The binder covered a patch of an archaeal methyltransferase small domain-containing protein where the end of a helix ran into a glycine-rich loop, with strand residues alongside. It was a helical minibinder of 89 residues. Each trial applied one or more swaps to the best design so far, here called the template. All structures and outcomes were computed, and they remain plausible predictions that no experiment has checked.

Target sequence: MKQKELEMALQSLKAHDNPEPGLEQYPTPPAIAADVLYTAFGMGDIGGKRVVDLGCGTGIFAIGASMLGAQEVTGVDIDPKIMKAARANAEAVGCDITFIETDVTGIEGRFDTCIQNPPFGAQRKHADLPFLHKSLEIAGVVYTLHNSLTSDFIEREVKGLRREICFRKRYSFELKHSFKFHRKEREFVDVTMFRIE

Starting binder sequence: NKREARLSESYLRTKQAIFVMIQTGDYTEEDLRAAVEFFEEFGVDDLAEAFEELYEAVRAGDEAAIERAIDRVWDAFYAEAEEMARLRR

Here is the predicted structure of the unmutated complex.
Amino acid sequence: MKQKELEMALQSLKAHDNPEPGLEQYPTPPAIAADVLYTAFGMGDIGGKRVVDLGCGTGIFAIGASMLGAQEVTGVDIDPKIMKAARANAEAVGCDITFIETDVTGIEGRFDTCIQNPPFGAQRKHADLPFLHKSLEIAGVVYTLHNSLTSDFIEREVKGLRREICFRKRYSFELKHSFKFHRKEREFVDVTMFRIE
Amino acid sequence: NKREARLSESYLRTKQAIFVMIQTGDYTEEDLRAAVEFFEEFGVDDLAEAFEELYEAVRAGDEAAIERAIDRVWDAFYAEAEEMARLRR
């Protein structure tokens, strides 16, 4: 399956596209999700691996990892409404994914790879930190997306945990704006992906 | 026993570095020649051939040939990743 074919498959997933302001949940655009997944696959971090998606949302990373031949895929999210959408999406595609509805801090076990787009910490300071810490606890390799404005803090945190950032890549996420504000203009947030081992 | 050598951390680290240089576009003709030699050494013929094609396209300054060769490099990387996933099982 080529990257463009993966992107098209991920674009077909049903979205739960109204993020909760207090949770700062921003759906990963399908083109960006496909690029992250293909990078991880080409690096040898998906095929035949045990993969976890922390804060899985509608399942875009979990489903993509399953399509790319992960040995086992687990999706974790606290929101029961989002998890219902994630399960429906996995069923529609025919992917076998274990979904766990819980706070990320409660997940236990060992995985080879974590792929995650945690809540951005702009409004709630450090909302992404529990995801960063848990992912590094349970997985040998982590692909994690953060608001680029917090990149220096994330890098210091990873160094303090004595882990290594192998590389990083920047993306622009398109944001939906409220009907009352900026409805005629697209808004973007600059997001940095880190590969940490 | 070239297939067993491909399970080594040394092979994996070098392959990952070569993958990243293609993804970022940050490579020289010398880097491409080194990639050919590396994959030849480990018997990964599809990757070695794809990088040889890219090396020649870059030397020729042929933008269309470069684009086609990069597509073949990606196809060969993903085929190698699928093979390595089977070997780990």

### Trial 1: F77L/R88S

The F77L/R88S variant was predicted to be a better binder than the starting design, and it became the template. In binder helix 5, R88 had rested against target K49, placing two positive charges together, whereas S88 only grazed target G47 and G48. Position 77 made no lasting target contact with either side chain. Relief of charge repulsion was a plausible cause, although neither swap was tested alone.

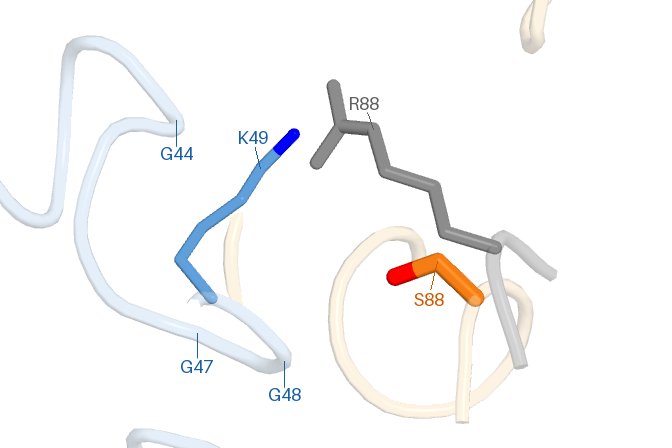
R88S is shown near target G47, G48 and K49, with the old side chain gray, the new one orange and target residues blue. Throughout, dashed lines are the polar contacts of just the one model drawn; some don't hold up in repeat predictions, and the text doesn't count them.

### Trial 2: F19L

The sequence containing F19L was computed to bind far more loosely and was discarded. In binder helix 2, F19 had covered target T39, G42 and M43, but with leucine the binder could not be placed reliably. Glycine leaves backbone exposed, and a flat ring probably covered that surface better than a smaller, branched side chain.

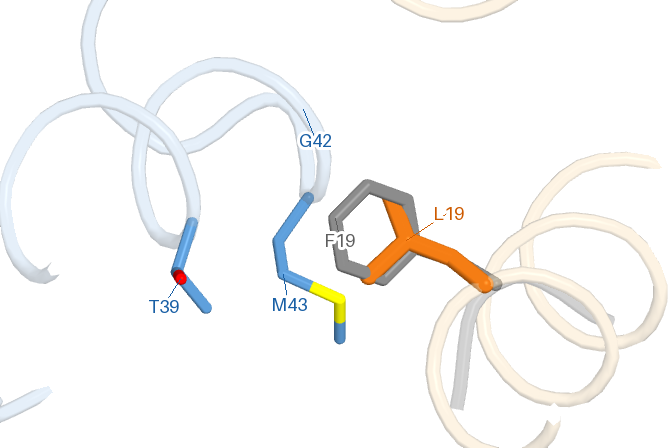
F19L is shown with target T39, G42 and M43.

### Trial 3: A85T

With A85T, predicted binding went up, and the swap was kept. Both alanine and threonine at this helix 5 position lay against G47 in the target loop. The larger threonine may have filled the space more snugly, but no new contact explained the gain.

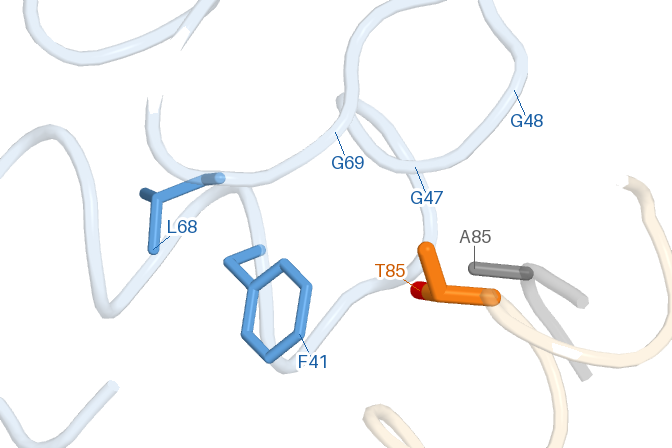
A85T is shown among target F41, G47, G48, L68 and G69.

### Trial 4: F19Y

As modelled, the F19Y variant looked neither better nor worse than the template, which kept F19. Tyrosine covered target T39, G42 and M43 just as phenylalanine had, suggesting that the ring mattered and the added hydroxyl was merely tolerated.

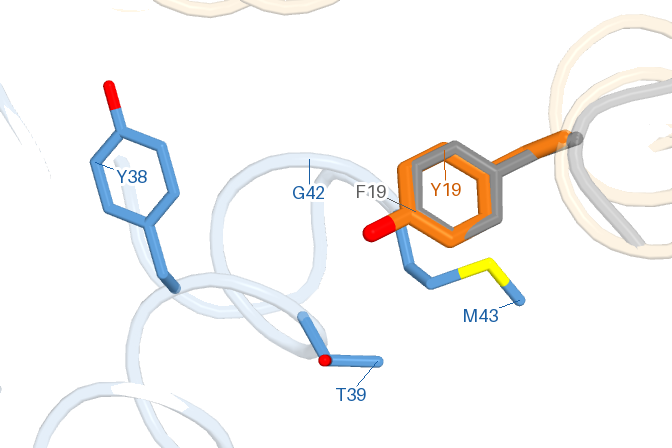
F19Y is shown beside target Y38, T39, G42 and M43.

### Trial 5: A81R

The sequence containing A81R was predicted to bind much more weakly and was set aside. In binder helix 5, A81 had sat against target F41, and the arginine variant had no dependable binding arrangement. A long, charged side chain probably could not fit where a methyl group had met the aromatic ring.

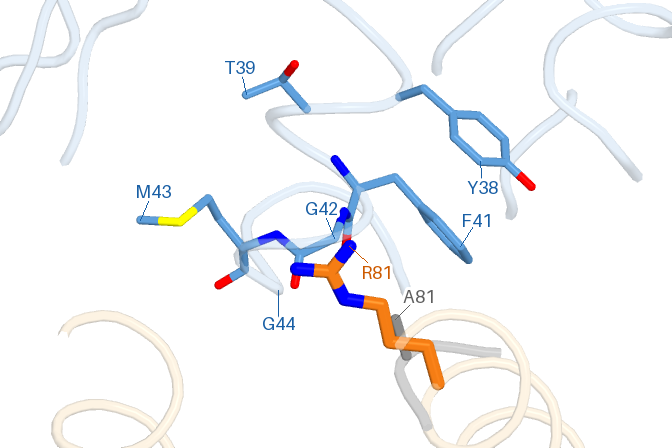
A81R is overlaid on the template's pose near target F41, G42 and M43.

### Trial 6: A81L

For A81L, computed binding fell sharply, so A81 stayed. The complex again became uncertain, even though leucine is hydrophobic and chemically suited to target F41. Together with the arginine result, this pointed to size as the likely constraint.

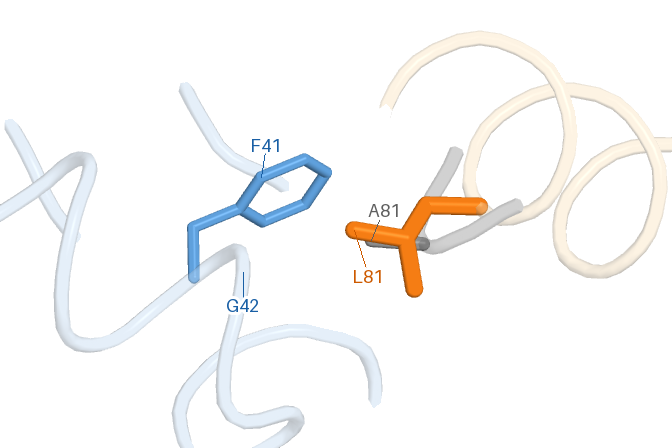
A81L is overlaid on the template's pose beside target F41 and G42.

### Trial 7: F19L/Q23E/A81K

The F19L/Q23E/A81K variant looked like a far worse binder in the prediction and was dropped. In the template, F19 and A81 had met the target helix, while Q23 in helix 2 had brushed target K169. Glutamate might have attracted that lysine, but no trustworthy pose emerged. Losing the ring at 19 and crowding position 81 could each have sufficed, leaving the effect of Q23E unknown.

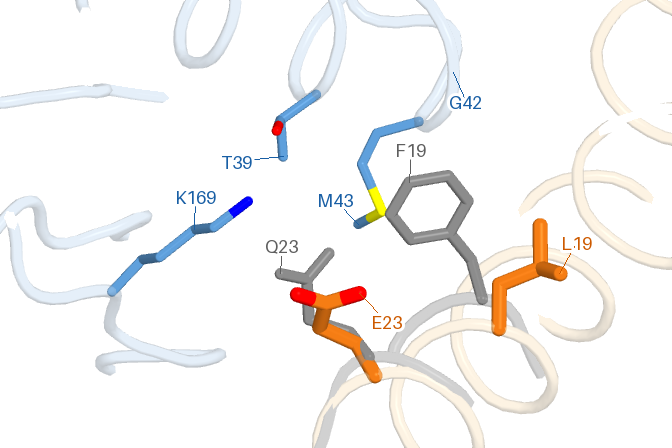
Q23E and F19L are overlaid on the template's pose with target T39, G42, M43 and K169.

### Trial 8: R13N

The sequence containing R13N was expected to bind far more loosely, and R13 was retained. This helix 2 arginine had formed a salt bridge with target E197 in the starting design but scarcely reached it in the template. With asparagine, the binder's placement was unreliable. Lost charge attraction may have contributed, although so faint a contact did not explain so large a drop.

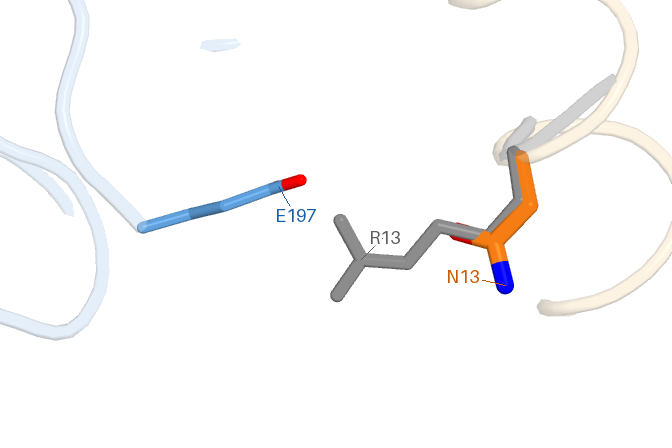
R13N is shown with target E197.

### Trial 9: K15Y

With K15Y, predicted binding rose greatly, giving a new template. In helix 2, K15 had only skimmed target G42, whereas Y15 hydrogen-bonded to the G42 backbone and leaned on target M43. Tyrosine seemed to suit this helix end by offering a hydroxyl to exposed backbone and a ring to methionine.

Elsewhere, binder Q16 gained a hydrogen bond to target D45, and binder Y78 gained one to the backbone of target Y38, along with packing against target F41. Binder F19 lost its contact with target T39. Part of the benefit may therefore have come from a resettling of the whole interface.

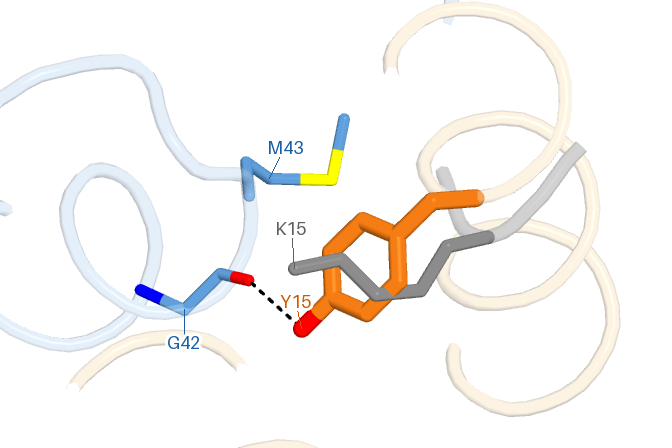
K15Y is shown beside target G42 and M43.

### Trial 10: F19Y/V36I/F42N

The F19Y/V36I/F42N variant was modelled as a better binder, and all three swaps were carried forward. Y19 covered target G42 and M43 as F19 had. Binder positions 36 and 42, in helix 3, made no persistent target contact before or after. The contacts thus left the gain unexplained, and F19Y alone had been neutral in an earlier template.

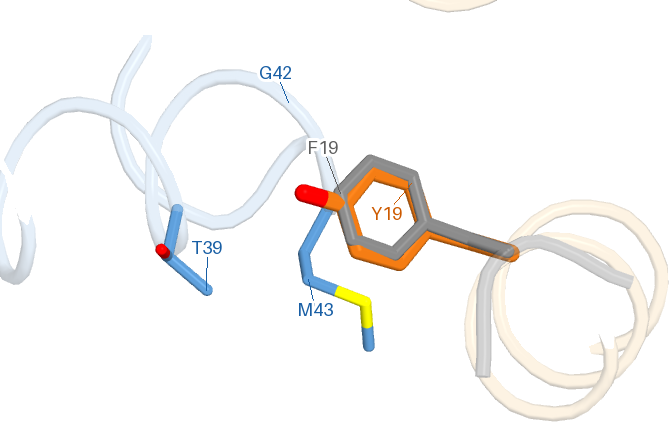
F19Y is shown near target T39, G42 and M43.

### Trial 11: Y19R/Y78W/M84T

The sequence containing Y19R/Y78W/M84T was computed to bind much more weakly and was rejected, having yielded no credible complex. Y19R removed the ring over target G42 and M43. In helix 5, Y78 had nestled against target Y38, F41 and G42, and the bulkier tryptophan lacked its hydroxyl for bonding to the Y38 backbone. Binder M84 had hardly touched target G44. The two tyrosine swaps were the likelier causes, though none of the three was isolated.

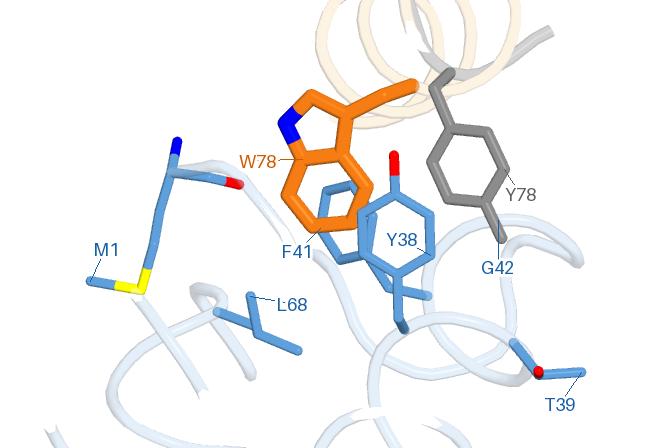
Y78W is shown among target Y38, T39, F41 and G42.

### Trial 12: L12Q

For L12Q, predicted binding went down, and the template stood. In helix 2, L12 had lightly touched target M43, G44 and K49, while Q12 formed a hydrogen bond to K49. Such a bond competes with water, and it perhaps repaid less than leucine's modest hydrophobic cover.

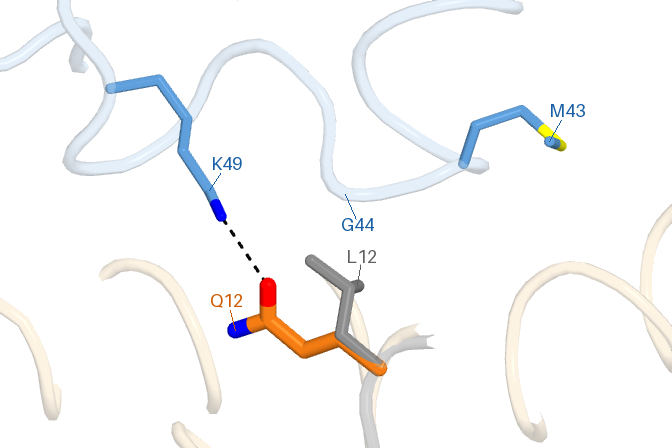
L12Q is shown with target M43, G44 and K49.

### Trial 13: Y19H/M84Y

The Y19H/M84Y variant was predicted to be a worse binder and was not adopted. H19 still lay over target G42 and M43, and Y84 in helix 5 traded methionine's faint contact with target G44 for packing against target K49. However, binder Q16 lost its hydrogen bond to target R195, and binder Y78 lost both its bond to target Y38 and its packing on target F41. Either swap may have shifted the binder enough to loosen these contacts.

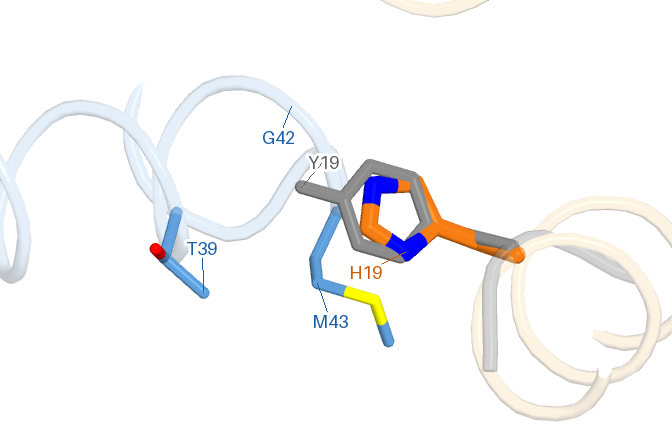
Y19H is shown beside target T39, G42 and M43.

### Trial 14: Y15N/A81V

The sequence containing Y15N/A81V was expected to bind far more loosely and was discarded. N15 kept neither of tyrosine's contacts with target G42 and M43, and binder Q16 lost its bond to target R195. V81 met target F41 and G42 as alanine had. Asparagine was probably too short to reach, although valine's added bulk may also have hurt.

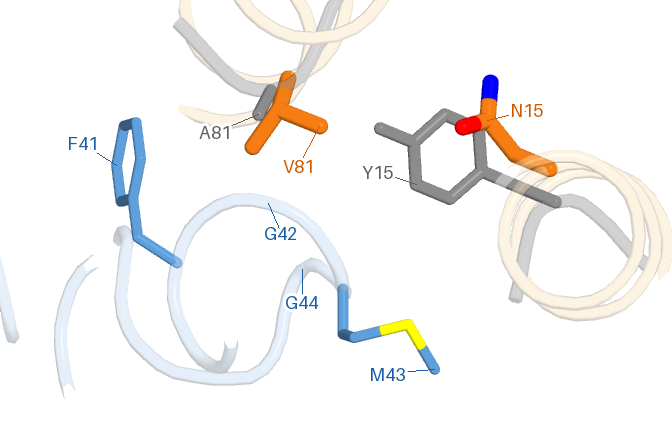
A81V and Y15N are shown with target F41, G42, M43 and G44.

### Trial 15: Y15L/S88R

With Y15L/S88R, computed binding dropped steeply, leaving the template unchanged. No reliable pose was found. Leucine could not supply tyrosine's hydrogen bond to target G42, and replacing the serine near target G47 and G48 may have restored the repulsion with target K49. The two effects could not be separated.

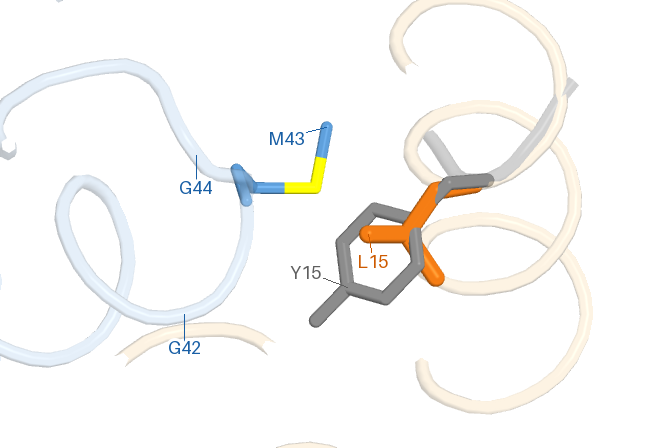
Y15L is overlaid on the template's pose near target G42, M43 and G44.

### The resulting design

The best design came from trial 10. It carried K15Y/F19Y/V36I/F42N/F77L/A85T/R88S and was predicted to bind far better than the start, with a confidently modelled interface.

Final binder sequence: NKREARLSESYLRTYQAIYVMIQTGDYTEEDLRAAIEFFEENGVDDLAEAFEELYEAVRAGDEAAIERAIDRVWDALYAEAEEMTRLSR

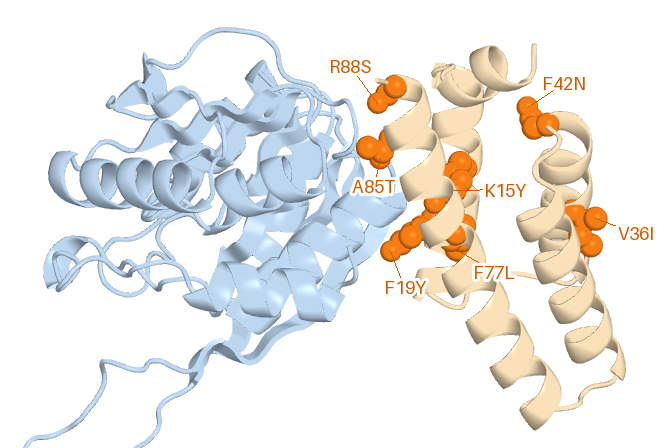
The final complex is shown with the target pale blue, the binder pale orange and side chains that differ from the start as orange spheres.

The predictions favored a binder whose helices 2 and 5 enclosed target F41, G42 and M43. On helix 2, this meant tyrosine at 15 to reach the target backbone and phenylalanine or tyrosine at 19 to cover it. On helix 5, it meant a small alanine at 81, threonine at 85 against target G47 and, less certainly, tyrosine at 78 and serine at 88. Three further binder residues carried the interface but were never varied: Q16 hydrogen-bonded to target D45, R195 and the M43 backbone, V20 lay against target M43 and F167, and E82 rested on target F41.

The predictions disfavored bulk at binder position 81, loss of the aromatic ring at 19 and probably at 15, asparagine in place of R13, and glutamine in place of L12. More tentatively, they argued against a positive charge beside target K49.